Substitutions in an antibody Fv against a bacterial DUF1874 protein

The target, a bacterial DUF1874 domain-containing protein: MKLGLLNTSICTACGTFKLEDLTIEEAKKIAKENKNNLLSAIGHDSTAEIMSEILEVPVEVNRIQFVQEAGQAALVFKILGRPKEGQILDKKAVEEIGYKFQLLGRLD

The starting antibody Fv: VH: QVQLVQSGAEVKKPGASVKVSCKASGYSSKVYALHWVRQAPGQGLEWMGYIFIRQNFAKYNEKFKGKATMTSDTSASTAYMELSSLRSDDTAVYYCARLPMKADDGTAYWGQGTTVTVSS VL: DIVMTQSPSTLSASVGDRVTITCKASQSISNYLAWYQQKPGKAPKLLISDASSLQSGVPSRFSGSGSGTEFTLTISSLQPDDFATYFCQQYNSPNLTFGQGTKLEIK

Backbone model:
């Protein structure tokens, strides 16, 4: 089963979902243990680079319309604010703004 | 490498309950659906439902609602299934398993099974 | 629920025979079908996923075909190790269902 990689917590279909926060350490473990079984839906180069640095696994840019299946989980990267005007979005900027990872499970 | 190790055989009287455990190795097994399947003696396989161990979030086959309760302990990497108000027709081998699902790359892993015998 | 109906329920055959087991779905399941082999006292073993994709380590005499509502498992030349019970499983729906099984016995 492929683990989804998302940059937004979205219910992609009608169903029952559970969203919960992860520690960064938990997110790293999940990503590393599934590094050969990831399905990225990250559409921007900068986001994929930032996630790759934080998770310590390669995150591909993949401009797809992700539809989460029942029984599938997704790892969600969430930036907790807006960049300052003119700020280059890199890992340092994201650490200053704040970020978290979440686990999104779909039951049905 | 997903490995599923189940608790040992149980003998119970009608009206009792039983709790079967399934320890999953590999962190990835905690974020994927872990299924429960039963097989009565000489019979086929019957899907009971699945659980996400990490989220303690379970889906049931309607046939087994009220009979089965699925829970998990993330720190122990363990899923549980409790069967209540046991009857003789609950006698079966109960498996935990990772089974193919739509977003799956076509893998399956089965526990060794737990025999539950319900007799007077 | 999607009902999976296997035929035959029991099949008697000899070593070297070609056998075919059929699984019918009550509605289209596309190609979301798995085949399992089960021997007495053992958990099922996955043979085929996605109707026709042979699992690693499974002998090439096993093959699967079909889509939609009708699927077949074929063993091209039976070996002694192939006498077992076979099940299909659909996963088009998250409410998984199995066929009732086909027992393959030595003649």
């Amino acid at each position: 089963m492929k683990l989804g990689l998302l940059n937004t917590s979205i219910c992609t279909a009608c169903g029952t979902f559970k969203l919960e926060d992860l520690t960064i350490e938990e997110a790293k473990k999940i990503a590393k243990e599934n590094k050969n079984n990831l399905l990225s839906a990250i559409g921007h180069d900068s986001t994929a680079e930032i996630m790759s640095e934080i998770l310590e696994v390669p995150v591909e840019v993949n401009r797809i319309q992700f539809v989460q299946e029942a029984g599938q989980a997704a790892l969600v990267f969430k930036i907790l604010g807006r960049p300052k005007e003119g700020q280059i979005l890199d890992k340092k900027a994201v650490e200053e703004i704040g970020y978290k990872f979440q686990l999104l499970g779909r039951l049905d | 490498q997903v490995q599923l190790v189940q608790s040992g055989a149980e003998v119970k009287k009608p009206g009792a309950s039983v709790k079967v455990s399934c320890k999953a190795s590999g962190y990835s097994s905690k974020v994927y659906a872990l299924h429960w399947v039963r097989q009565a003696p000489g019979q086929g396989l019957e899907w009971m439902g699945y659980i996400f161990i990490r989220q303690n979030f379970a889906k049931y086959n309607e046939k087994f609602k009220g009979k089965a309760t699925m829970t998990s302990d993330t720190s122990a990497s363990t899923a549980y299934m409790e069967l209540s108000s046991l009857r003789s027709d609950d006698t079966a081998v109960y498996y935990c398993a990772r089974l193919p699902m739509k977003a799956d790359d076509g893998t399956a892993y089965w526990g060794q099974g737990t025999t539950v015998t319900v007799s007077s | 629920d999607i009902v999976m109906t296997q035929s035959p329920s029991t099949l008697s055959a000899s070593v070297g025979d070609r056998v075919t087991i059929t699984c019918k779905a009550s509605q289209s399941i596309s190609n979301y079908l798995a085949w399992y082999q089960q021997k007495p006292g053992k958990a099922p073993k996955l043979l085929i996923s996605d109707a026709s994709s042979l699992q690693s380590g499974v002998p090439s005499r096993f093959s699967g075909s079909g889509s939609g509502t009708e699927f077949t498992l074929t063993i091209s030349s039976l070996q002694p190790d192939d006498f077992a019970t076979y099940f299909c499983q659909q996963y088009n729906s998250p409410n998984l269902t199995f066929g009732q099984g086909t027992k393959l016995e030595i003649k």

The site covered target strands bearing Lys18, Glu20 and Leu103 through Asp108, and a helical face running from Glu26 to Asn34. It also took in the N-terminus and the stretch from Glu69 to Ala73. Numbering is sequential along each chain and follows no antibody scheme. All structures and binding outcomes were computed, not measured. Each design was made from, and compared with, the best so far, called the baseline.

Design 1. Heavy-chain Y50E replaced a CDR-H2 tyrosine that lay against target Gly71 and Leu107 and hydrogen-bonded to both backbones. The design was predicted to bind far worse. No reliable pose emerged, but glutamate was probably a poor substitute for a ring covering a leucine.

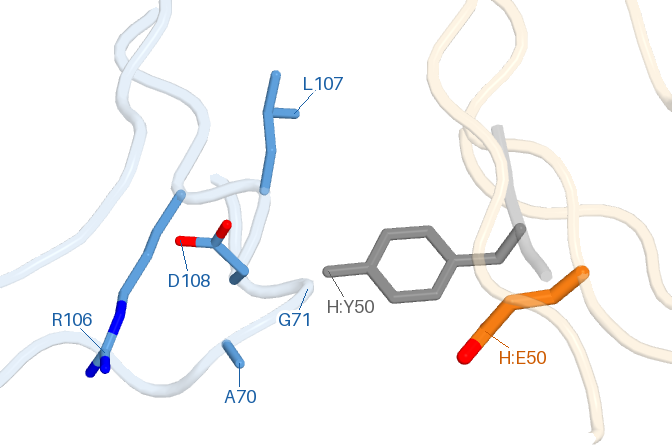
Heavy-chain Y50E near target Gly71 and Leu107, with the old side chain gray, the new one orange and target residues blue. Dashes in these pictures mark polar contacts in a single prediction; the text counts only contacts that most of the models share.

Design 2. Heavy-chain K102N changed a CDR-H3 lysine resting on target Glu69. It was predicted to weaken binding. Asparagine still touched Glu69, but neighboring heavy-chain Ala103 lost its backbone hydrogen bond to target Lys2. The lysine's length or charge may have helped seat the loop.

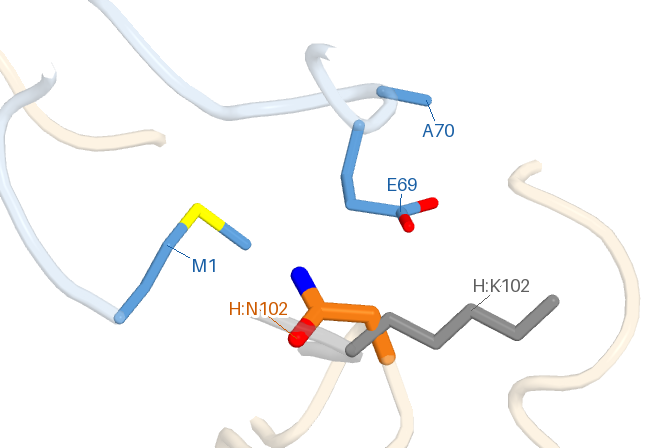
Heavy-chain K102N with target Met1, Glu69 and Ala70.

Design 3. Heavy-chain M101E replaced a CDR-H3 methionine that contacted target Met1 and Gly71. The substitution was predicted to be very harmful, and the complex could not be modelled with confidence. Burying a carboxylate against this largely nonpolar patch was probably costly.

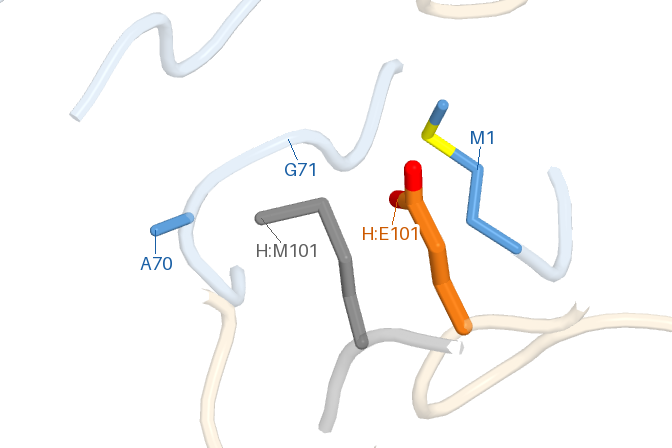
Heavy-chain M101E with target Met1, Ala70 and Gly71.

Design 4. Heavy-chain K59R altered a CDR-H2 lysine that lay along target Leu107 and formed a salt bridge with Asp108. It was predicted to weaken binding greatly. Arginine only grazed Asp108, and heavy-chain Tyr50 lost its hold on target Gly71. Since the charge was preserved, the bulkier guanidinium group was the likely problem.

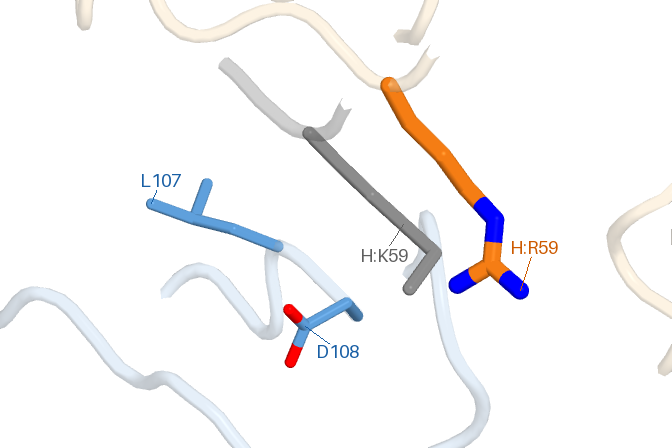
Heavy-chain K59R beside target Leu107 and Asp108.

Design 5. Heavy-chain F52K replaced a CDR-H2 ring seated on target Gly71, Arg106 and Leu107. The design was predicted to bind far worse and gave no dependable pose. Lysine presumably sacrificed flat, nonpolar packing while bringing a like charge toward Arg106.

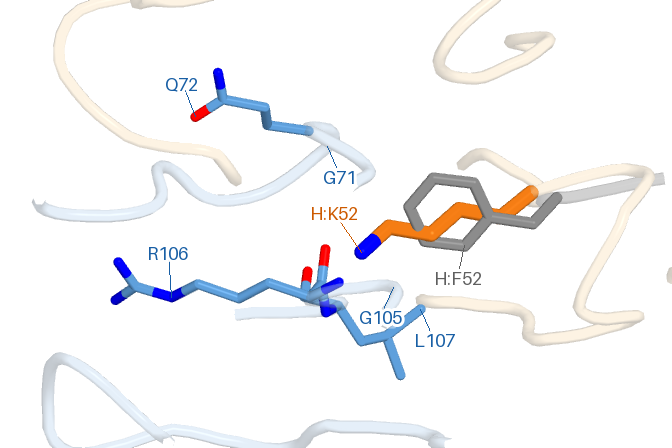
Heavy-chain F52K, laid onto the earlier design's pose, with target Gly71, Arg106 and Leu107.

Design 6. Heavy-chain Y27H/F57D changed two aromatics. Tyr27 in CDR-H1 had touched target Lys29, Ile30 and Glu33, while Phe57 in CDR-H2 had covered target Thr16, Phe17, Lys18 and Leu107. The pair was predicted to be harmless but offered no gain and was not kept. Histidine merely brushed Glu33, and aspartate retained Lys18 and Leu107. A new hydrogen bond from heavy-chain Tyr32 to target Asn37 may have offset the lost packing.

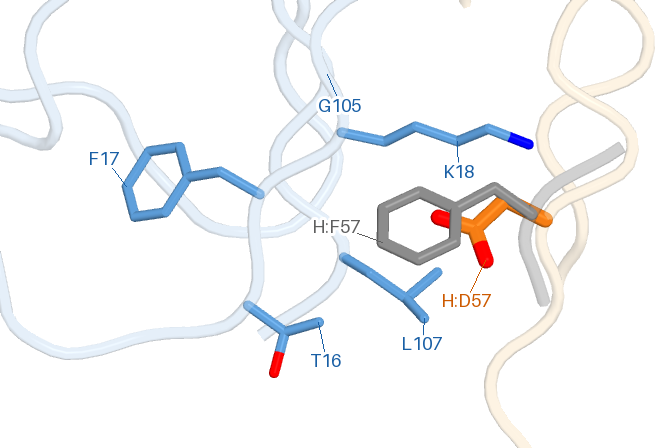
Heavy-chain F57D with target Thr16, Phe17, Lys18 and Leu107.

Design 7. Heavy-chain K30I replaced a CDR-H1 lysine with no persistent target contact. The design was predicted to bind better and became the baseline. Isoleucine made no lasting contact either, so any explanation, such as a change in loop shape, remained a guess.

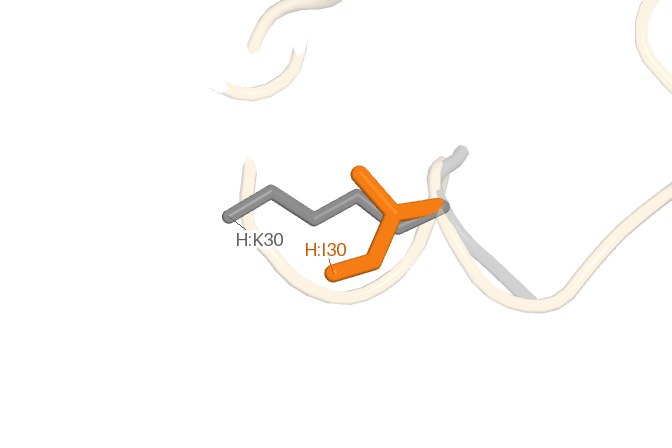
Heavy-chain K30I, with no target residue near enough to draw.

Design 8. Heavy-chain Y27F/V31T changed two CDR-H1 residues. Tyr27 now hydrogen-bonded to target Glu26 as it lay along the helix, and Val31 touched target Ile30 and Leu103. The pair was predicted to weaken binding. Phenylalanine made no stable contact, and threonine traded valine's packing for a hydrogen bond to target Asn34. Either the missing hydroxyl or the lost nonpolar contact could have been responsible.

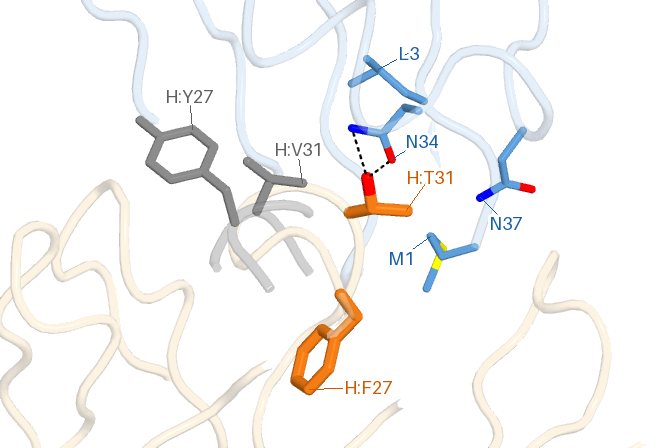
Heavy-chain Y27F/V31T, with the old binder laid onto the new pose, near target Met1, Leu3, Asn34 and Asn37.

Design 9. Heavy-chain S29Y/F57M replaced a CDR-H1 serine with no regular target partner and the ring spanning target Thr16 to Lys18 and Leu107. The pair was predicted to strengthen binding and joined K30I in the baseline. Tyrosine also found no partner, while methionine lay against target Lys18, Gly105 and Leu107. Heavy-chain Val31 and Tyr32 both gained contact with target Ala73, suggesting a better-seated CDR-H1, though neither substitution could be credited alone.

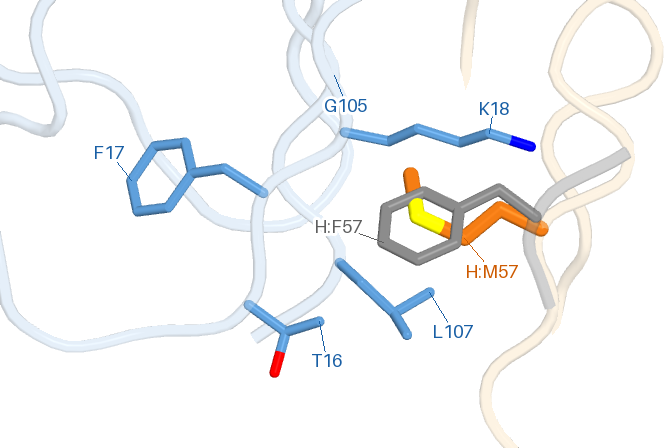
Heavy-chain F57M with target Lys18, Gly105 and Leu107.

Design 10. Heavy-chain D104E lengthened a CDR-H3 aspartate that by now only skimmed target Lys2. It was predicted to be harmful. Glutamate reached target Met1, but heavy-chain Val31 left target Ile30 and Leu103 for Leu3. That rearrangement may have cost more than the new contacts returned.

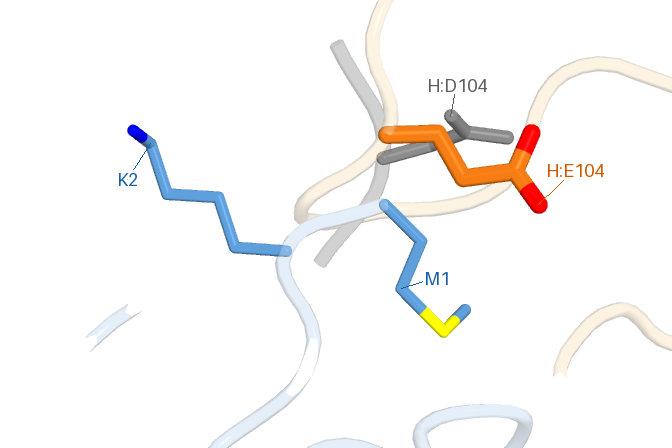
Heavy-chain D104E beside target Met1 and Lys2.

Design 11. Heavy-chain D104S shortened the same aspartate near target Lys2 and removed its charge. It was predicted to be helpful and was carried forward. Serine hardly touched target Met1, but heavy-chain Tyr27 gained contacts with target Glu26 and Asn34, and heavy-chain Gln55 regained a hydrogen bond to the target Leu103 backbone. A few other contacts lapsed, but a small neutral residue perhaps let the loops settle better overall.

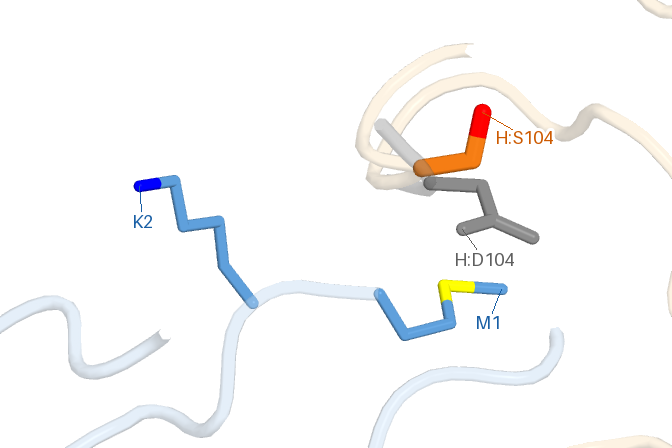
Heavy-chain D104S beside target Met1 and Lys2.

Design 12. Heavy-chain R54F replaced a CDR-H2 arginine that formed salt bridges with target Glu20 and Glu26 and leaned on Leu103. The design was predicted to bind worse. Phenylalanine packed against target Leu22, Glu26 and Leu103, which apparently did not repay the loss of both charge pairs.

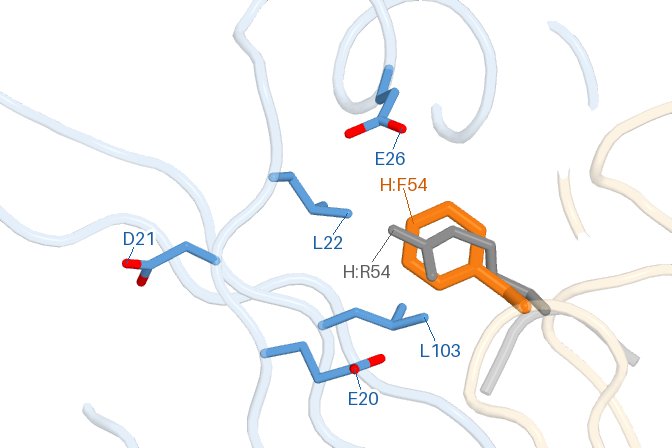
Heavy-chain R54F with target Glu20, Leu22, Glu26 and Leu103.

Design 13. Heavy-chain Y50K changed the tyrosine that still covered target Leu107 and hydrogen-bonded to its backbone. It was predicted to weaken binding. Lysine kept both interactions and added a salt bridge to target Asp108, so the local contacts did not explain the result. The ring's rigidity may have mattered, as may a hydrogen bond lost between heavy-chain Gln55 and target Leu103.

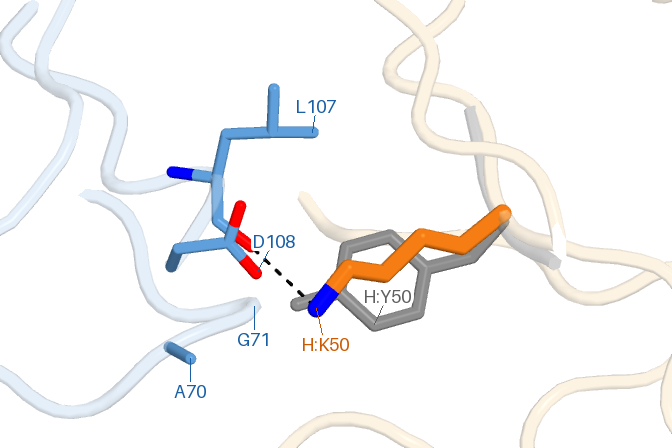
Heavy-chain Y50K with target Gly71, Leu107 and Asp108.

Design 14. Heavy-chain S28E replaced a CDR-H1 serine in faint contact with target Glu33 and Asn34. It was predicted to be harmful. The new glutamate scarcely reached Glu33, and heavy-chain Tyr27 lost contact with target Glu26 and Ile30. Repulsion from the helix's acidic residues plausibly shifted the loop.

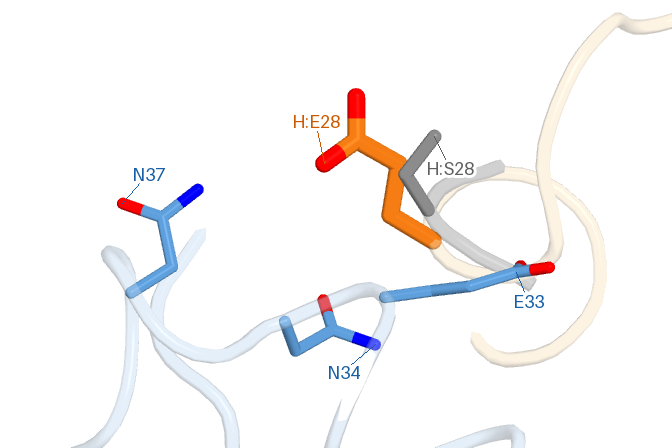
Heavy-chain S28E near target Glu33, Asn34 and Asn37.

Design 15. Heavy-chain Y50I/Q55M changed the tyrosine on target Leu107 and a CDR-H2 glutamine that hydrogen-bonded to target Glu20 and the backbones of Lys18, Leu103 and Gly105. The design was predicted to bind far worse. Both new residues packed against the target, but of their hydrogen bonds only the one from the backbone of position 55 survived. The missing polar groups probably mattered, though their separate costs were unknown.

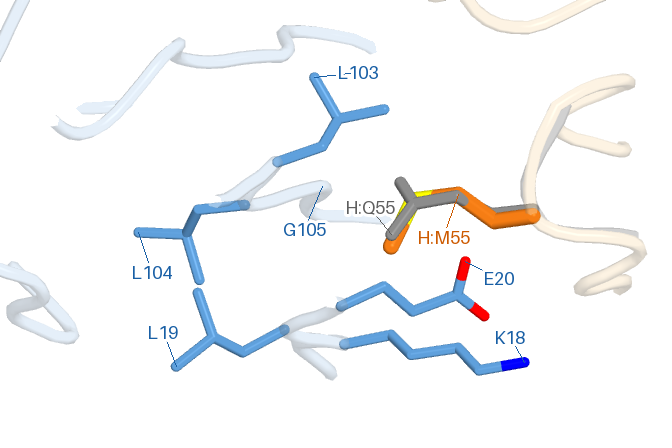
Heavy-chain Q55M with target Lys18, Glu20, Leu103 and Gly105.

Design 16. Heavy-chain R54Y replaced the arginine bridging target Glu20 and Glu26. It was predicted to weaken binding greatly. Tyrosine touched target Leu22 and Leu103 and hydrogen-bonded to Glu26, while heavy-chain Tyr27 lost contact with target Glu26 and Lys29. As with phenylalanine, the missing salt bridges were the likely cause, perhaps compounded here by poorer packing on the helix.

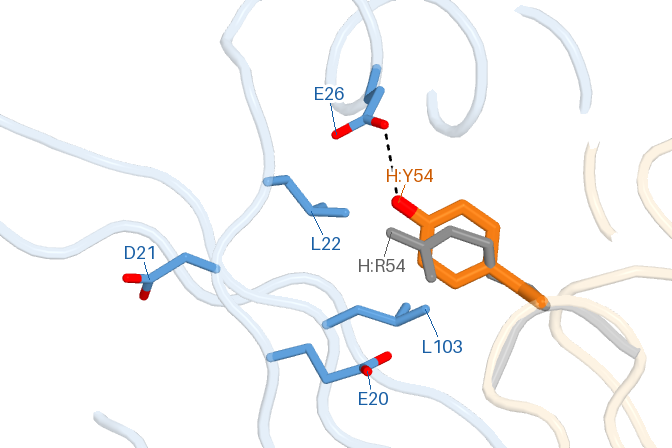
Heavy-chain R54Y with target Glu20, Leu22, Glu26 and Leu103.

Design 17. Heavy-chain Y32I/D105V changed a CDR-H1 tyrosine that sat among target Met1, Leu3 and Ala73 and hydrogen-bonded to Asn34, plus a CDR-H3 aspartate that brushed target Met1 and Asn37. The pair was predicted to be very harmful. Isoleucine retained only Met1, and valine touched target Lys2. Loss of the tyrosine's reach seemed the likelier cause, but neither substitution was tested alone.

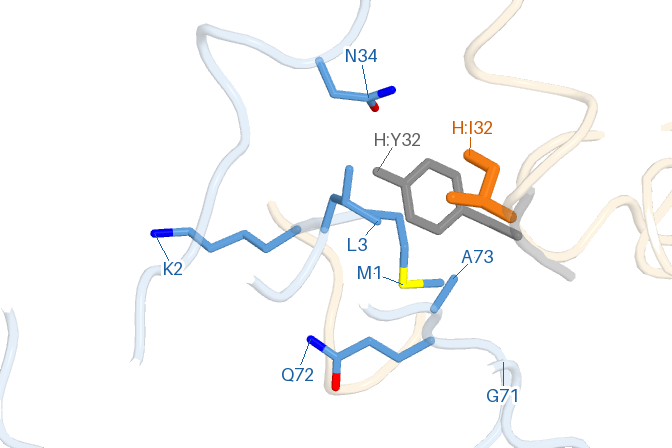
Heavy-chain Y32I with target Met1, Leu3, Asn34 and Ala73.

The best overall was design 11, which carried heavy-chain S29Y/K30I/F57M/D104S. It had a confidently modelled interface and was predicted to bind far better than the starting Fv.

Its sequence: VH: QVQLVQSGAEVKKPGASVKVSCKASGYSYIVYALHWVRQAPGQGLEWMGYIFIRQNMAKYNEKFKGKATMTSDTSASTAYMELSSLRSDDTAVYYCARLPMKASDGTAYWGQGTTVTVSS VL: DIVMTQSPSTLSASVGDRVTITCKASQSISNYLAWYQQKPGKAPKLLISDASSLQSGVPSRFSGSGSGTEFTLTISSLQPDDFATYFCQQYNSPNLTFGQGTKLEIK

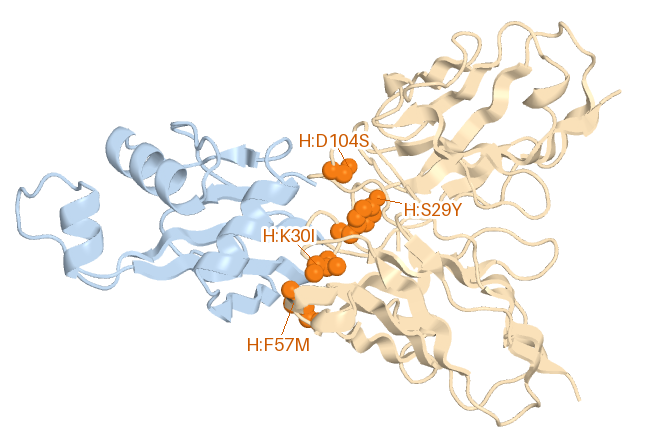
The whole final complex, with the target pale blue, the binder pale orange and side chains that differ from the start as orange spheres.

The predictions favored an interface carried by the heavy chain, with light-chain Pro94 adding a contact to target Ala70. In heavy-chain CDR-H2, they favored aromatics at 50 and 52 around target Leu107, arginine at 54 between target Glu20 and Glu26, and lysine at 59 near target Asp108. Heavy-chain Gln55 supplied hydrogen bonds to the target backbone, while position 57 tolerated quite different side chains.

Elsewhere in the heavy chain, the predictions supported keeping Met101 and Lys102 and, on evidence from paired substitutions only, Tyr27, Val31 and Tyr32. Predicted gains came around this core, from a small neutral residue at 104, isoleucine at 30, and Tyr29 together with Met57. The predictions argued against glutamate at heavy-chain 28, 50, 101 or 104, lysine at 50 or 52, aromatics at 54, and even the conservative change to arginine at 59.